Student: The target is a metal-binding protein from Pseudomonadota, or possibly one domain of it: MKTMITTLFAALAGLQALAEPTPIDVYKTSTCGCCTAWMSHLGEEGFAPNGRDVEYDALTRFKQHSGVTPSLASCHTARIAGYVIEGHVPAQDIRRLLETRPEAIGLAVPQMPLGSPGMEMGDSRDAFDVLLIRADGSSEVFASYPAN

The starting binder is: DDLKEELKKFMKDYHKFMMKKFRFLIKVNKKNRKEALKMMIQFQDKYEHFMNKLEELPEDDEEGMEELMERMQFQMNFMEEQMKFFMYKALKKR

This is the structural model for those sequences.
């Protein structure tokens, strides 16, 4: 029939490929179960998590080099669009970070709060904050999640 | 003895064990003593939250207790790896 129809289908396929999930590199140890659960949350929310297994000492040095102090640290460290995402950060807060593009290192949820993404326990939730990490190492509250 | 009391006893013994380790880490970690103290405070806060959650569970909710302990296990593994790393750094003089 028409070569233009074939070209149009290829263009539509290219547009569909441009709508692919947003990639995010997740550095973790090979045995981190809550890390894998968090990555599943991101996948359901339109990201393309890519797990990168590293040894614990290397991960810890990477955190420190990235501006993540021990008091901010969690079980995994991710990178997206030049930002660091430390720990069980809800996907909606990652979206807001990428929409607003503040001058910052990234986001952190210290430790593994109960009920945070990847740490679900029924409807139970500890209160936790998502922190914005500034270039000078200070932090501020970016979002707050009340306890259940 | 029921499961809740067994888990409380385990967590109290674990808390005592970890607090001894933190006190030693703070004693020997001259360069990063304030950060080691922050880690101990984080551990204490997490312990209190888990003990409160455990106390709130019904006596016969074994599935809830097991799920809570699984989540605490992730936390315990992370805190122990953090401790090992900072202990190694503190004992490696220079």

Where do they meet?

Tutor: Along the binder's second and third helices. The third lays Phe74 against the target's Gly33, Cys34 and Met119, Phe78 against Ser74, Cys75 and Met112, and Phe85 against Tyr56, Asp57 and Thr60. Nearby, the binder's Phe50 meets target Leu114, and its Leu68 meets target Met121. Every structure and outcome here is computed, with nothing measured at the bench. Each mutant is compared with the incumbent, the best design so far.

Student: What does F86Y do to target engagement?

Tutor: It probably weakens it greatly, so the starting design stays. Phe86, on the binder's third helix, rests against target Pro70. With tyrosine there, the binder has no reliable placement. The added hydroxyl may be hard to accommodate at a nonpolar contact, but that is only an inference.

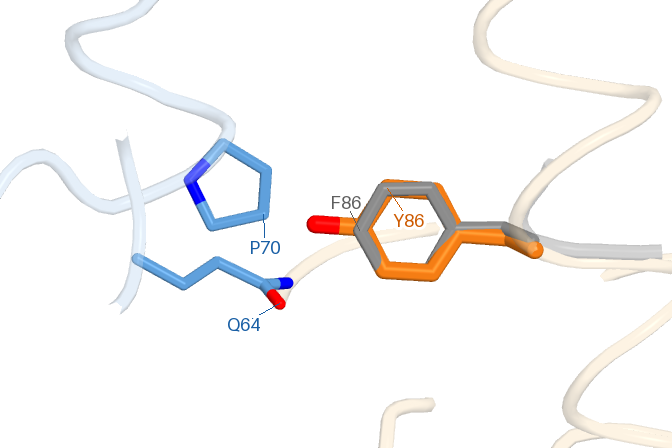
F86Y is overlaid on the earlier pose near target Gln64 and Pro70, with the old side chain gray, the new one orange and target residues blue. Each close-up shows one of several predicted models, with close polar atoms joined by dashes; the description keeps to bonds found in a majority of the models.

Student: Does E81N strengthen the binder's hold?

Tutor: No, predicted binding gets much weaker, and we keep Glu81. It lies on the third helix against target Tyr56, while the mutant settles into no convincing arrangement. Asparagine is a carbon shorter, so it may offer that ring too little nonpolar surface.

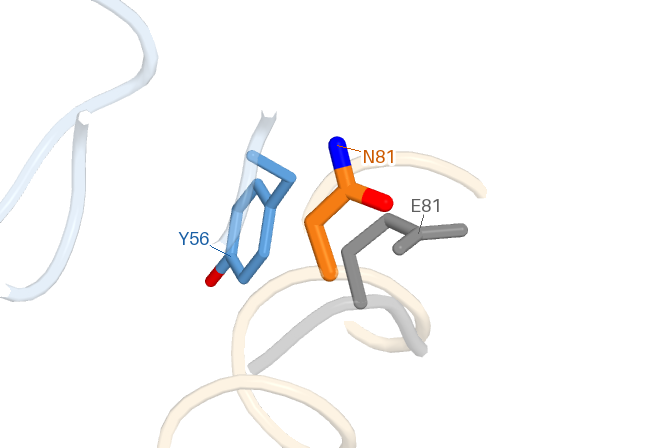
E81N is overlaid on the earlier pose beside target Tyr56.

Student: Does F50H+K53R help or hurt?

Tutor: It hurts badly in the prediction, and both are dropped. On the second helix, Phe50 leans on target Leu114 and Lys53 hydrogen-bonds to target Ser124. The mutant's position is too uncertain to read new contacts. A smaller, more polar ring might suit leucine poorly, but arginine could equally be responsible.

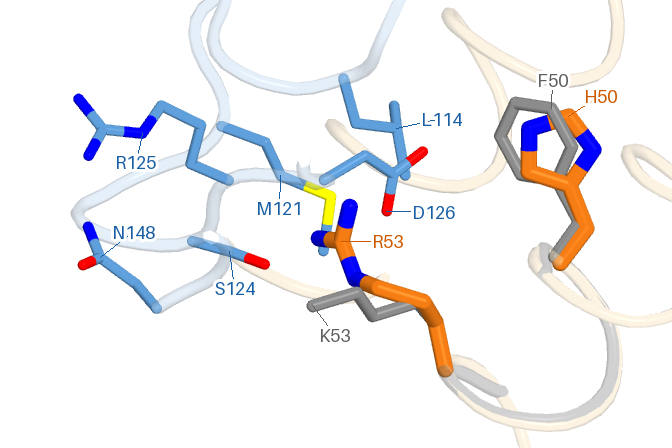
F50H+K53R is overlaid on the earlier pose near target Leu114, Met121, Ser124 and Asp126.

Student: Does F74D+F85H loosen the hold?

Tutor: No, the modelled hold becomes firmer, and this is the new incumbent. Both positions are on the third helix. Asp74 touches only target Cys34, giving up phenylalanine's contacts with Gly33 and Met119. His85 stays against target Tyr56 and Thr60 and adds a hydrogen bond to Asp57, plausibly a good match for a partly polar patch.

Elsewhere, the binder's Glu35 and Lys38 leave target Pro70 and Ser71, while its Lys46, Lys53 and Gln75 gain contacts with target Gln111, Met121 and Met119, respectively. With so much shifting, neither substitution can take the credit alone.

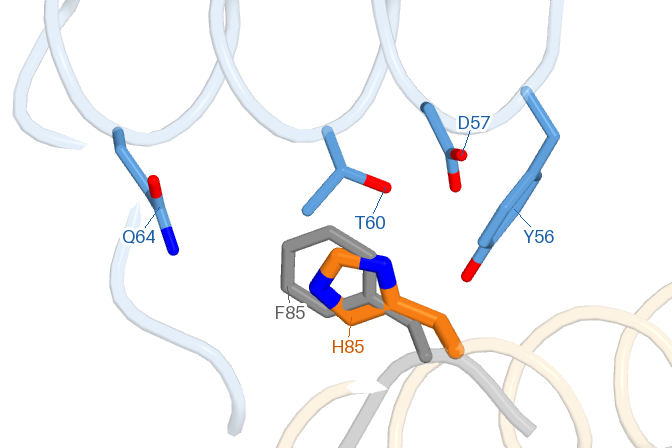
F85H is shown with target Tyr56, Asp57, Thr60 and Gln64.

Student: What consequence does E81L have for binding?

Tutor: Binding is predicted to become stronger, so Leu81 joins the incumbent. Like glutamate, it sits against target Tyr56, and the binder's Asp74 now also touches target Met119. Leucine presumably gives the ring more hydrocarbon without bringing a charge. That fits the asparagine result, since asparagine is similar in size but polar.

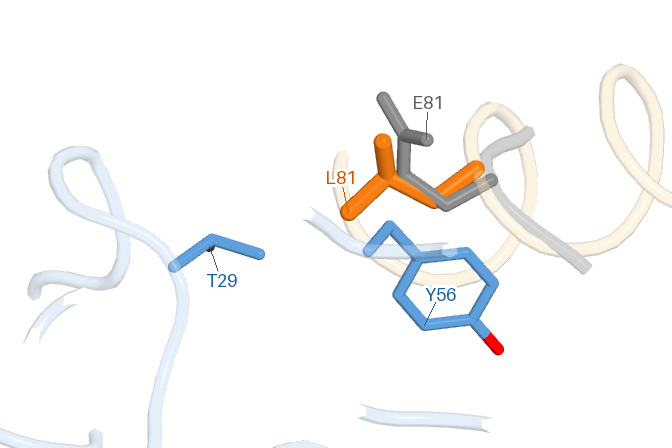
E81L is shown beside target Thr29 and Tyr56.

Student: What is the expected binding outcome of Q75H?

Tutor: Probably greatly diminished binding, so Gln75 stays. In the middle of the third helix, it touches target Met112 and hydrogen-bonds to its backbone. Histidine does both too, so the contacts don't explain the drop. A rigid ring may fit less comfortably than a flexible chain.

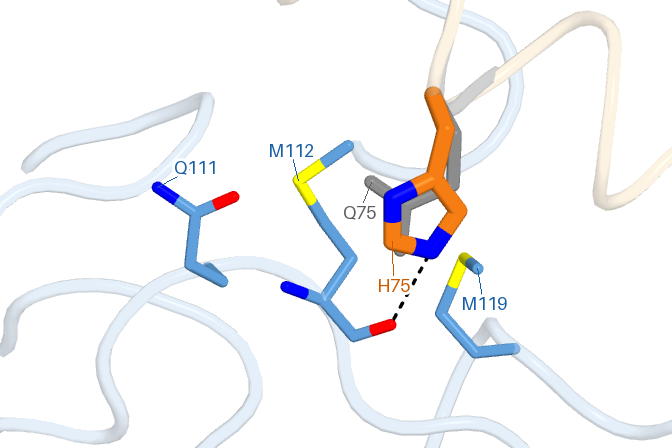
Q75H is shown with target Gln111, Met112 and Met119.

Student: Predict the consequence of L81A for engagement.

Tutor: Probably far weaker engagement, and Leu81 remains. Alanine still reaches target Tyr56, though the binder's Asp74 loses target Met119. Being nonpolar is apparently not enough, as a lone methyl can cover little of the ring. All four residues tried here fit the idea that Tyr56 favors a broad hydrocarbon surface.

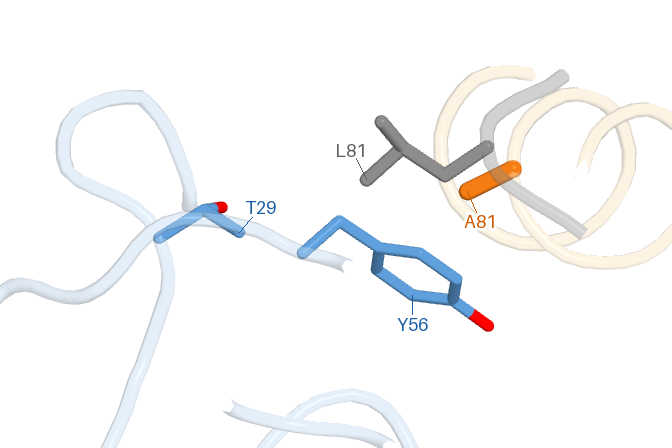
L81A is shown beside target Thr29 and Tyr56.

Student: Does R71H+M72F strengthen binding?

Tutor: Yes, it is predicted to, and the pair enters the incumbent. Arg71, on the third helix, lies against target Leu114 and Met119 and hydrogen-bonds to the Glu120 backbone. His71 keeps these, rests against Glu120 too, and bonds to the Met119 backbone. A compact ring with polar nitrogens seems well suited to this loop.

The binder's Asp74 also gains a backbone bond to target Cys34, and its His85 presses against Asp57, although Asp74 loses Met119 and Lys53 loses its bond to Ser124. Position 72 has no lasting target contact with either residue, but an indirect contribution from phenylalanine cannot be excluded.

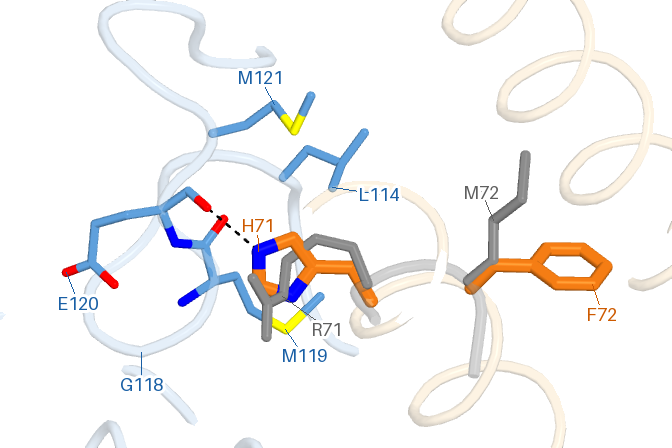
R71H+M72F is shown with target Leu114, Gly118, Met119, Glu120 and Met121.

Student: Does K46Y help or hurt?

Tutor: Neither, by the prediction, so Lys46 is retained. From the second helix it only grazes target Gln111, whereas tyrosine lies against it. The binder's Phe78 also meets Gln111, and its Gln75 bonds there instead of to the Met112 backbone. This looks like a reshuffling of contacts without net benefit.

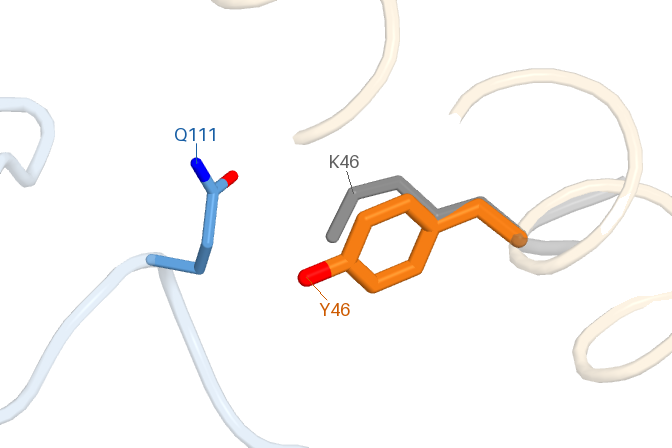
K46Y is shown beside target Gln111.

Student: Does E67R+H71Y reduce the hold?

Tutor: Yes, the computed hold is reduced, and the incumbent stands. Glu67, early in the third helix, touches target Met121 and bonds to the Gly122 backbone. Arginine keeps Met121 but bonds to the Glu120 backbone instead. Tyr71 still meets Leu114 and Met119, but trades histidine's backbone bonds to Met119 and Glu120 for one to Met112.

The binder's His49 replaces Phe50 against target Leu114, its Leu57 leaves Met121, and its Asp74 loses the Cys34 bond. The longer side chains may disturb the fit around this loop, though their effects cannot be separated.

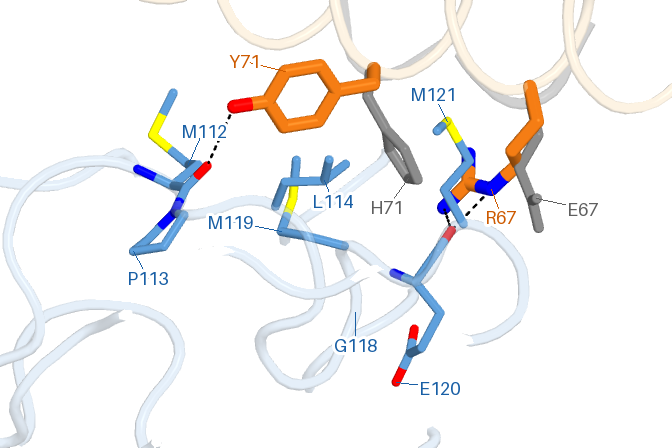
E67R+H71Y is shown with target Met112, Leu114, Met119, Glu120 and Met121.

Student: What happens to binding with L68E?

Tutor: It becomes much weaker in the prediction, so we keep Leu68. That third-helix leucine nestles against target Met121, and with glutamate no dependable complex emerges. A carboxylate pressed against methionine would likely give up water without gaining a polar partner.

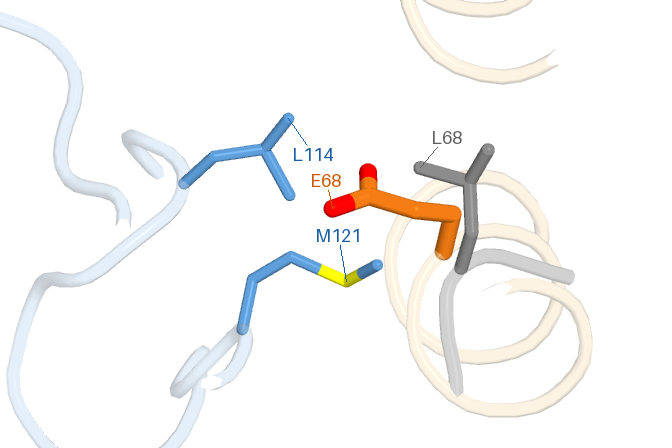
L68E is overlaid on the earlier pose near target Leu114 and Met121.

Student: What outcome is expected for H85W?

Tutor: Probably unchanged binding, and His85 stays. Tryptophan touches target Asp57 and Thr60 but loses Tyr56 and the hydrogen bond to Asp57. Meanwhile, the binder's Lys53 bonds to target Ser124, its Asp74 bonds to the Gly33 backbone, and its Gln75 switches its bond from Met112 to Gln111. Those changes may compensate, but either way the Asp57 bond seems dispensable.

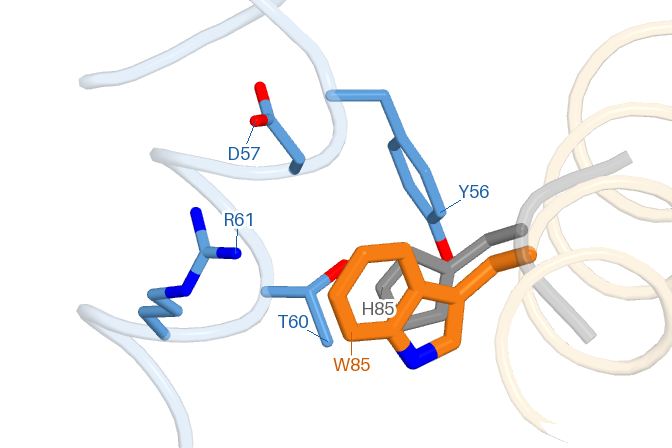
H85W is shown with target Tyr56, Asp57, Thr60 and Arg61.

Student: How does G64Y+L68V affect engagement?

Tutor: It probably weakens it, and neither is kept. The binder's Gly64 just brushes target Met121, while tyrosine lies against both Met121 and Gly122. Val68 still touches Met121. The binder's Lys53 gains Met121 and its Phe78 gains Ala73 and Gln111, but Leu57 loses Met121 and Asp74 loses its Cys34 bond.

Added contacts need not mean a better fit. Valine is shorter than leucine and less favorable in a helix, though the bulky tyrosine could also be the cause.

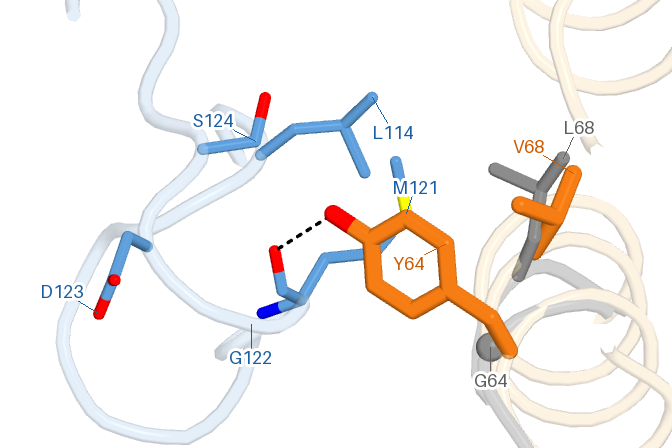
G64Y+L68V is shown with target Leu114, Met121, Gly122 and Ser124.

Student: Does F50Y+Q75E strengthen the hold?

Tutor: No, predicted binding stays roughly where it was, and so does the incumbent. Tyr50 rests on target Leu114 as phenylalanine does. Glu75 still touches target Met112 but loses the backbone bond, perhaps because it lacks glutamine's amide donor. The binder's Asp74 gains a bond to the Gly33 backbone, and its His85 loses some contact with Asp57. Since histidine at 75 keeps the Met112 bond and fares much worse, shape may matter more there than that bond.

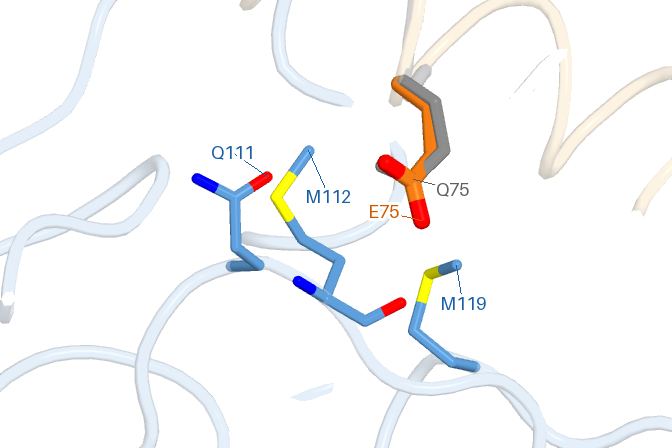
Q75E is shown with target Gln111, Met112 and Met119.

Student: Does L68G+Y88A help or hurt?

Tutor: It is predicted to hurt, so both are set aside. Gly68 scarcely reaches target Met121. Tyr88, late in the third helix, only skims target Asp57, and alanine has no persistent contact. The binder's His71 loses its bond to the Met119 backbone, while its Lys53 gains Met121 and Ser124 and its Asp74 bonds to the Gly33 backbone. Losing leucine's cover over Met121 is a plausible cause, consistent with the other mutants at 68, but Y88A may contribute.

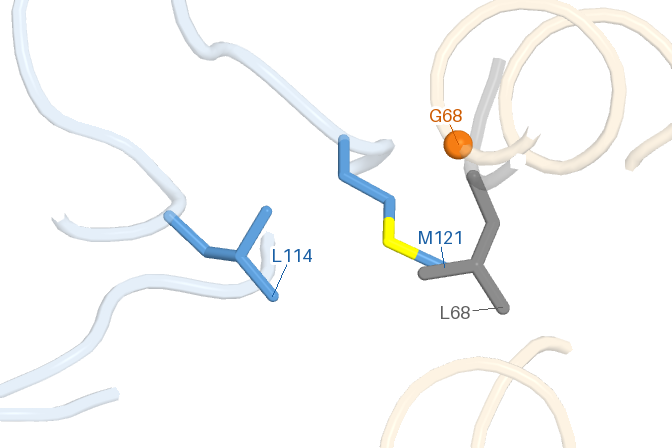
L68G is shown near target Leu114 and Met121.

Student: Which design is best overall?

Tutor: The one carrying R71H+M72F+F74D+E81L+F85H. It is predicted to bind far better than the start, with a confidently modelled interface: DDLKEELKKFMKDYHKFMMKKFRFLIKVNKKNRKEALKMMIQFQDKYEHFMNKLEELPEDDEEGMEELMEHFQDQMNFMELQMKHFMYKALKKR

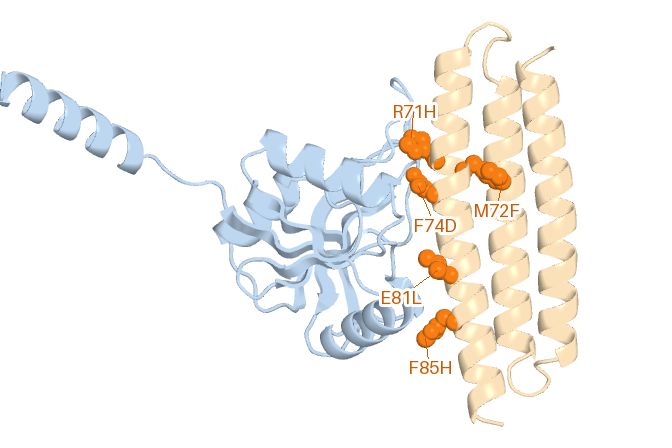
The whole final complex shows the target in pale blue and the binder in pale orange, with side chains that differ from the start as orange spheres.

Student: So what does this target want from a binder?

Tutor: The predictions favor a helix that alternates nonpolar cover with compact polar groups. Leucine at binder position 81 suits target Tyr56, leucine at 68 suits Met121, and phenylalanine or tyrosine at 50 suits Leu114. Phe78 lies against target Tyr56, Ser74, Cys75 and Met112, though it is never varied.

Among the polar positions, the favored design has His71 along the target's Met119 and Glu120 backbone, Asp74 at Cys34, and His85 at Asp57. Each arrives in a pair, so its individual worth is uncertain, and tryptophan does about as well at 85. Position 75 appears to prefer a flexible chain such as glutamine against Met112.

The predictions argue against asparagine or alanine at 81, glutamate at 68, histidine at 75 and, in the starting design, tyrosine at 86. Shrinking Leu68 also looks risky, and extra bulk at 46 or 85 brings no expected gain.